# Substitutions in a minibinder against protein CASP

The target is protein CASP from Bilateria, and this sequence may represent just one domain: MAANMQSMCQYWKNFDLQELQRELDTTATDLANRQDESEGSRKRLVEQSRDFKKNTPEDIRKVVAPLLKSFQVEIDSLSKRSKAAEAAFLSVYKKLIDLPDPVSVLEHAQTLQKKAQKVQDLEIENKQLRETLEEYNHEFAEVKNQG

Its site is an extended helical surface, with nonpolar patches set among charged and polar side chains. A 76-residue minibinder lies along it, making contact mainly through its first helix and the following loop.

The starting design is: SRSSSDSGAGGLSRATQAITRRLDKRPALKKPDDIIASTQLLLNFNPDGHPDNPRLERELAAAQAEKRRIERRWAQ

Structures and binding effects here are computed rather than measured, so experiments might disagree. Every substitution is in the binder, and each trial is built on and compared with the best design so far.

## Trial 1: F45->R

F45->R is predicted to be very harmful. At the end of the first helix, phenylalanine rests against target L68 and K69, but with arginine the binder has no reliable placement. Losing the ring's packing may be more than this particular design can absorb, and F45 stays.

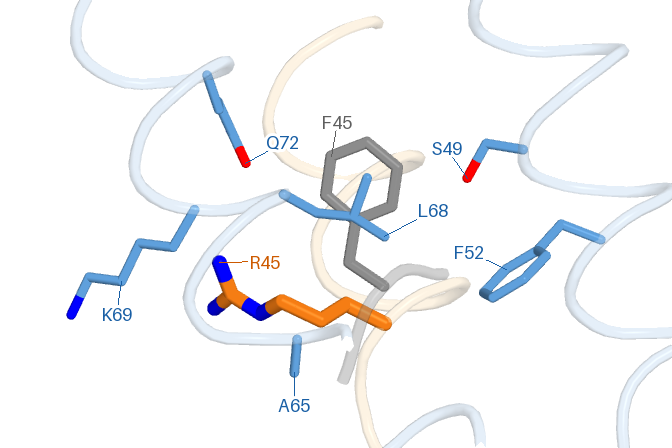
F45->R near target L68, K69 and Q72, with the old side chain gray, the new one orange and target residues blue. Only one of the repeated predictions is pictured each time, with dashes for its possible hydrogen bonds; a bond that most other predictions lack is treated as absent in the text.

## Trial 2: N44->S

N44->S leaves predicted affinity about the same and is not kept. Late in the first helix, asparagine hydrogen-bonds to target S49 and lies against S49 and R50. Serine loses the R50 contact but preserves the hydrogen bond, suggesting that a small polar group suffices.

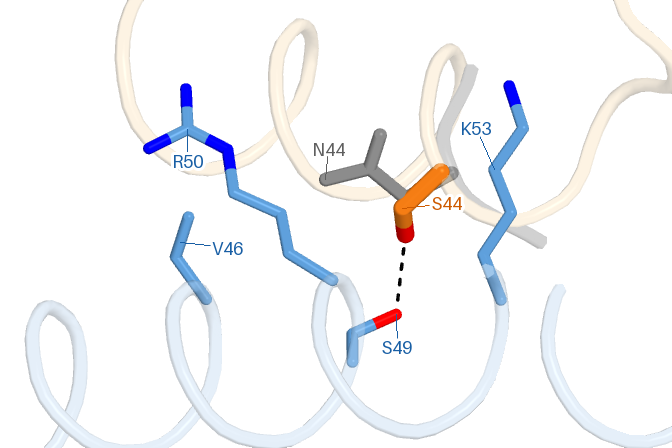
N44->S beside target S49 and R50.

## Trial 3: S13->Y

S13->Y is predicted to be harmless, without benefit. Either side chain at this loop position only grazes target D98, so the ring apparently finds little surface to cover. Serine remains.

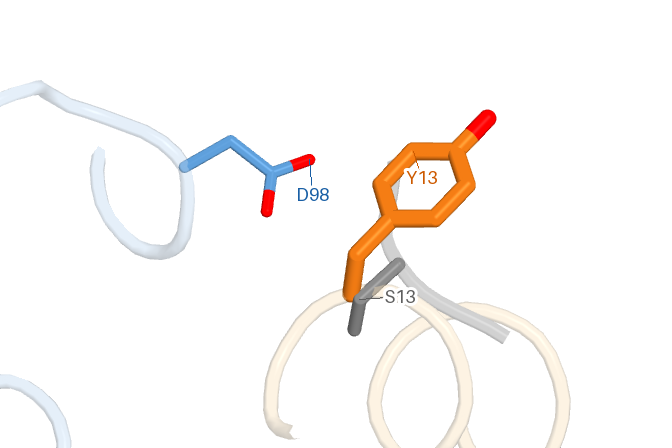
S13->Y near target D98.

## Trial 4: N44->R

With N44->R, predicted affinity falls sharply, and the variant is dropped. Asparagine fits against target S49 and R50, whereas the arginine variant cannot be placed with confidence. Crowding, or repulsion from target R50 and K53, is a plausible cause.

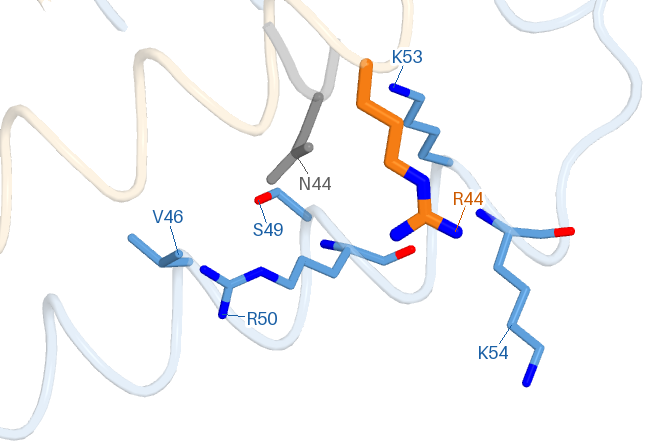
N44->R laid onto the earlier pose, near target S49, R50 and K53.

## Trial 5: R22->L

R22->L barely changes the modelled interaction. In the first helix, arginine touches target A32, hydrogen-bonds to N33 and forms a salt bridge with D36. Leucine instead meets target L31, A32 and L90, while binder R21 takes over the salt bridge. These exchanges may offset what is lost, and R22 is retained.

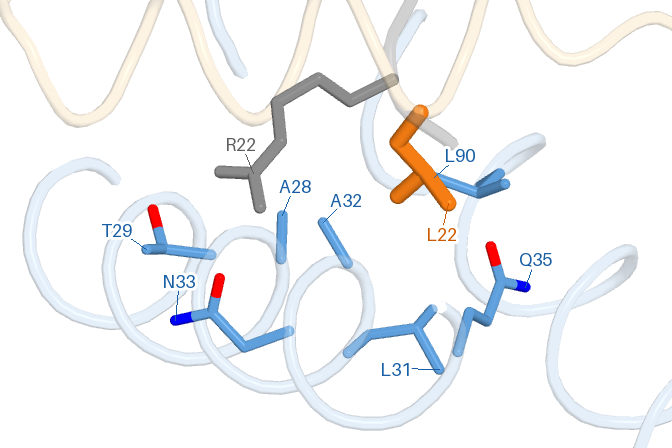
R22->L among target L31, A32, N33 and L90.

## Trial 6: S38->N

Predicted affinity holds steady with S38->N, which is set aside. Both side chains hydrogen-bond from the first helix to target D76, so an amide seems able to stand in for the hydroxyl.

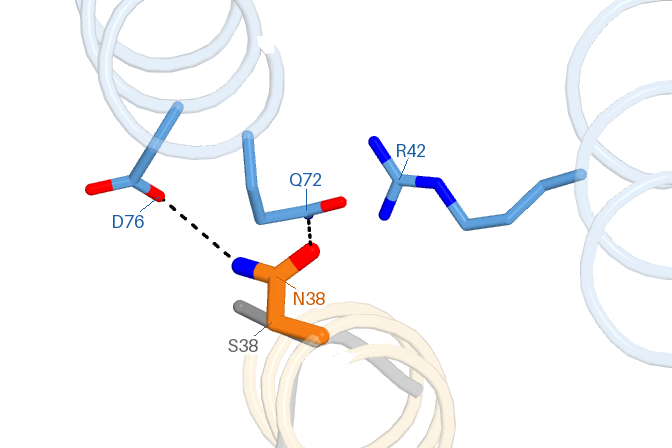
S38->N near target R42, Q72 and D76.

## Trial 7: L23->V

The L23->V variant is predicted to bind about equally well. Leucine reaches from the first helix to target A28, L31, A32 and L90, while the shorter valine keeps only L90. The contacts do not clearly explain why this costs so little. Leucine stays.

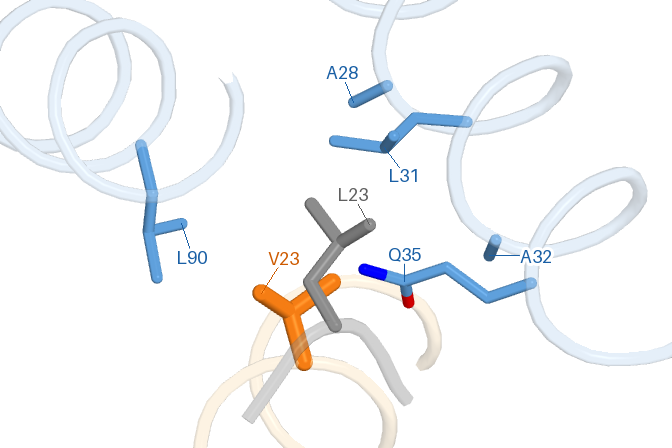
L23->V facing target A28, L31, A32 and L90.

## Trial 8: D24->E

D24->E is predicted to be neutral. Glutamate gives up this helical position's contact with target L90 but maintains the salt bridge to K94, so charge may matter more than length. The starting design remains the best design so far.

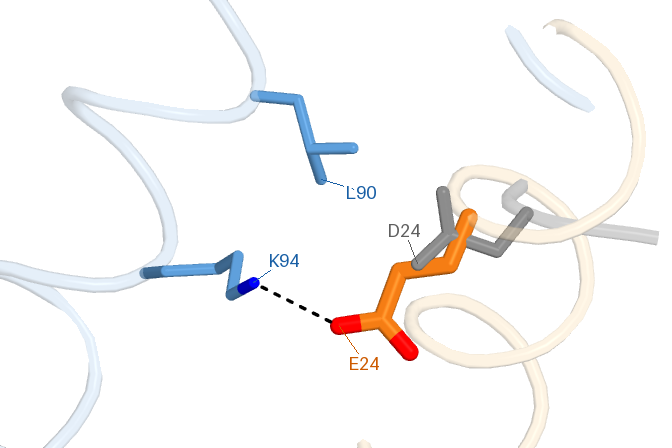
D24->E beside target L90 and K94.

## Trial 9: K30->N

With K30->N, predicted affinity rises sharply, giving a new best design so far. Midway along the first helix, both residues lie against target K83, so the contacts alone do not explain the gain. One reasonable inference is that neutral asparagine relieves repulsion between two positively charged lysines.

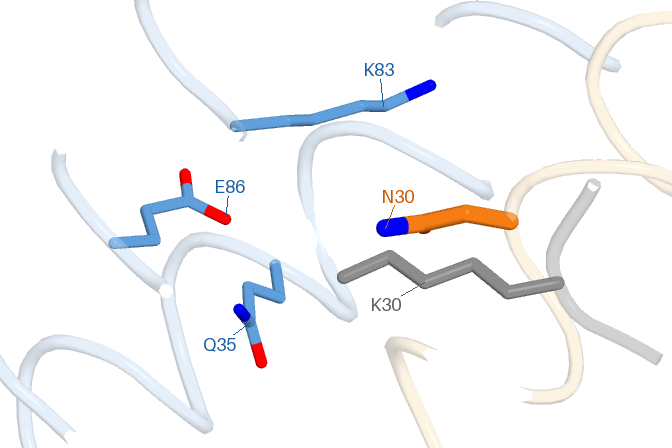
K30->N near target Q35, K83 and E86.

## Trial 10: N30->L and F45->S

Together, N30->L and F45->S make the modelled interaction much weaker, and neither is kept. Leucine loses the contact with target K83 and finds no stable replacement. Serine still touches target L68 but no longer K69, and the binder's following loop loses a hydrogen bond to target K69 and a salt bridge to K53. Either substitution, or both, could be responsible.

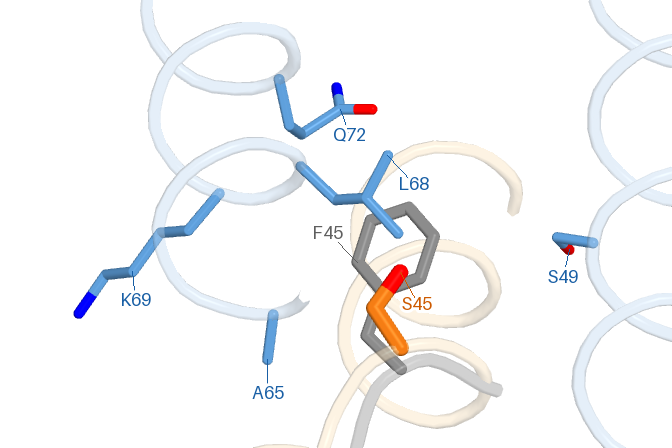
F45->S near target L68 and K69.

## Trial 11: F45->W

F45->W is predicted to be harmless. Tryptophan preserves the packing against target L68 and K69, reaches Q72 and hydrogen-bonds to S49. There appears to be room for a larger ring, but the added contacts bring no clear advantage, so it is not adopted.

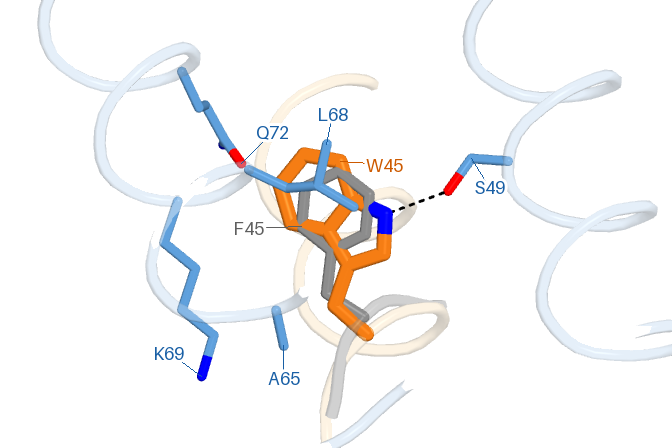
F45->W among target S49, L68, K69 and Q72.

## Trial 12: F45->R

F45->R, now made alongside binder N30, is predicted to be helpful and is carried forward. Like phenylalanine, arginine lies against target L68 and K69, and it adds a hydrogen bond to Q72. A long hydrocarbon stem with a polar tip can serve both roles. Nearby, binder L43 and N44 gain hydrogen bonds to target K53 and V46, respectively.

The same substitution is predicted to be very harmful in trial 1, where the only difference is binder K30. Perhaps N30 settles the helix enough for arginine to find its partners.

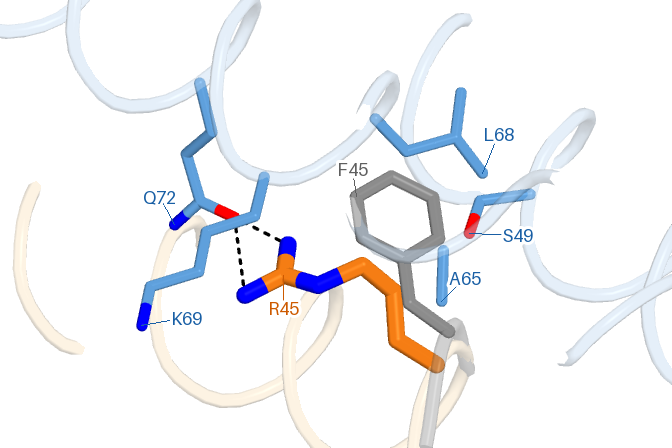
F45->R beside target L68, K69 and Q72.

## Trial 13: R26->K and D33->P

The variant with R26->K and D33->P is predicted to bind far worse and is discarded. Beforehand, binder R26 touches target Q35 and forms a salt bridge with E39, while the backbone of binder D33 hydrogen-bonds to target R42. Afterwards, no dependable binding arrangement emerges. Proline lacks a backbone amide hydrogen and may disrupt the first helix, though its effect cannot be separated from that of lysine.

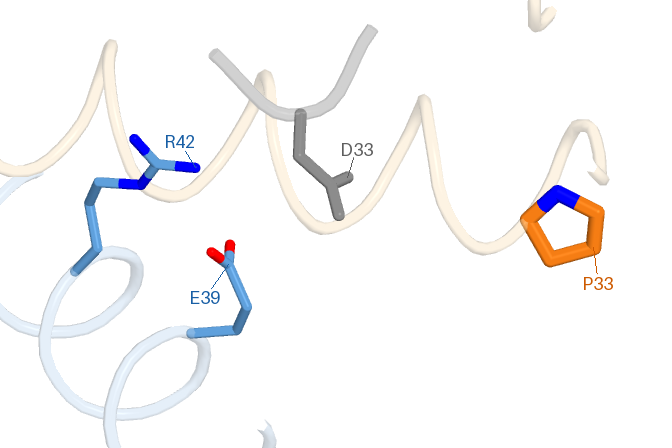
D33->P laid onto the earlier pose, near target E39 and R42.

## Trial 14: N44->Q

Predicted affinity is much lower with N44->Q, so asparagine stays. It hydrogen-bonds to target S49 and the backbone of target V46, whereas glutamine leaves the binder's position uncertain. Glutamine offers the same amide on a chain one carbon longer. Taken with the serine and arginine variants, this suggests a limit on length.

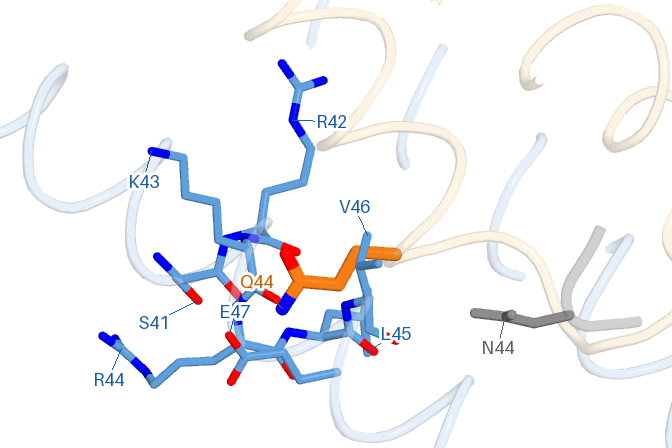
N44->Q laid onto the earlier pose, near target R42, K43 and V46.

## Trial 15: P47->D

P47->D has little effect on predicted affinity and is not retained. This loop proline only brushes target K53 and E58. Aspartate forms a salt bridge with target R61 but also approaches the negative E58, so attraction and repulsion may cancel.

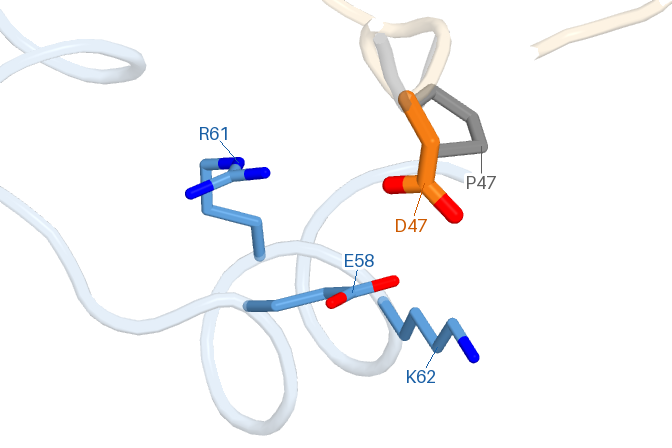
P47->D near target E58, R61 and K62.

## Trial 16: T20->I and P27->Q

With T20->I and P27->Q, the modelled interaction gets stronger, and both are carried forward. Threonine scarcely reaches target Y93 and K94, whereas nonpolar isoleucine settles against Y93. Proline has no lasting target contact, whereas glutamine meets target A87 and L90. Binder I19 and L23 also gain contact with target Y93. Better packing and a more regular first helix may both contribute, but neither substitution is tested alone.

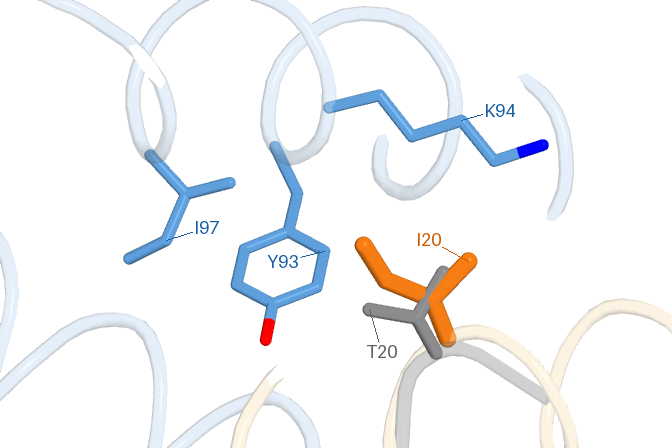
T20->I beside target Y93, K94 and I97.

## Trial 17: S1->A

S1->A leaves predicted affinity essentially unchanged and is not kept. Neither residue makes a persistent target contact from the binder's N-terminal loop, which probably explains the indifference.

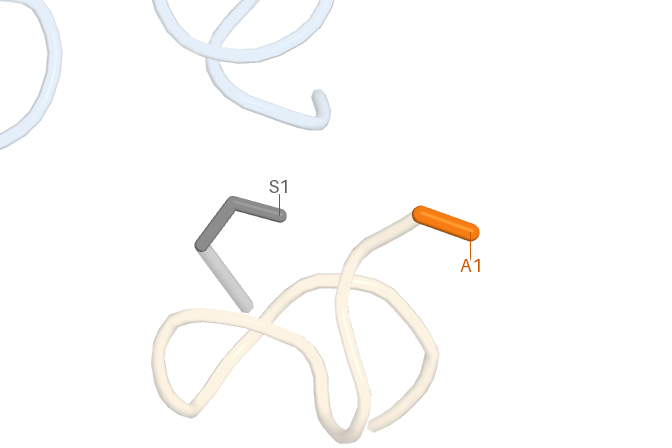
S1->A with the old binder laid onto the new pose and no target residue close enough to draw.

## What this target wants from a binder

The best design overall carries T20->I, P27->Q, K30->N and F45->R. It is predicted to bind far better than the start, with a confidently modelled interface.

Its sequence is: SRSSSDSGAGGLSRATQAIIRRLDKRQALNKPDDIIASTQLLLNRNPDGHPDNPRLERELAAAQAEKRRIERRWAQ

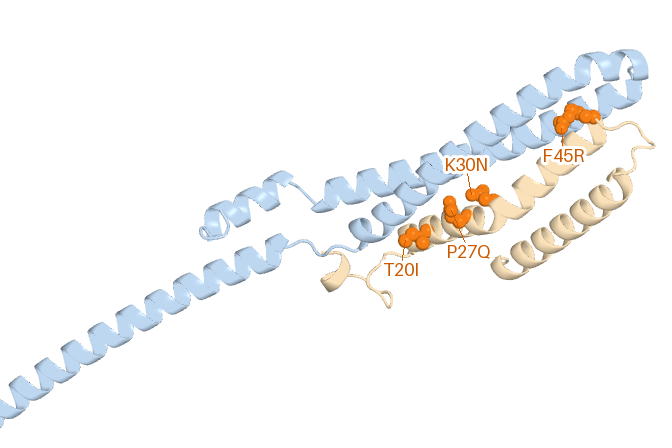
The final complex, with the target pale blue, the binder pale orange and side chains that differ from the start as orange spheres.

The predictions favor a long helix whose chemistry follows the target surface. At one end, nonpolar binder I19, I20 and L23 cover the patch around target A28, L90 and Y93, with binder Q27 alongside. Binder R22, D24, R26 and D34 supply opposite charges for target D36, K94, E39 and the R42/K83 pair, respectively, although positions 22 to 24 tolerate some change. At binder position 30, neutral, polar asparagine is strongly favored over lysine.

At the other end, the predictions favor a short hydrogen-bonding residue at binder position 44, facing target S49. Position 45 suits a large side chain that reaches target L68 and K69, with arginine preferred only when binder N30 is present.

They argue against lysine facing target K83, longer side chains at binder position 44 and, less certainly, proline within the contacting stretch of helix. The loop substitutions tried offer no predicted gain.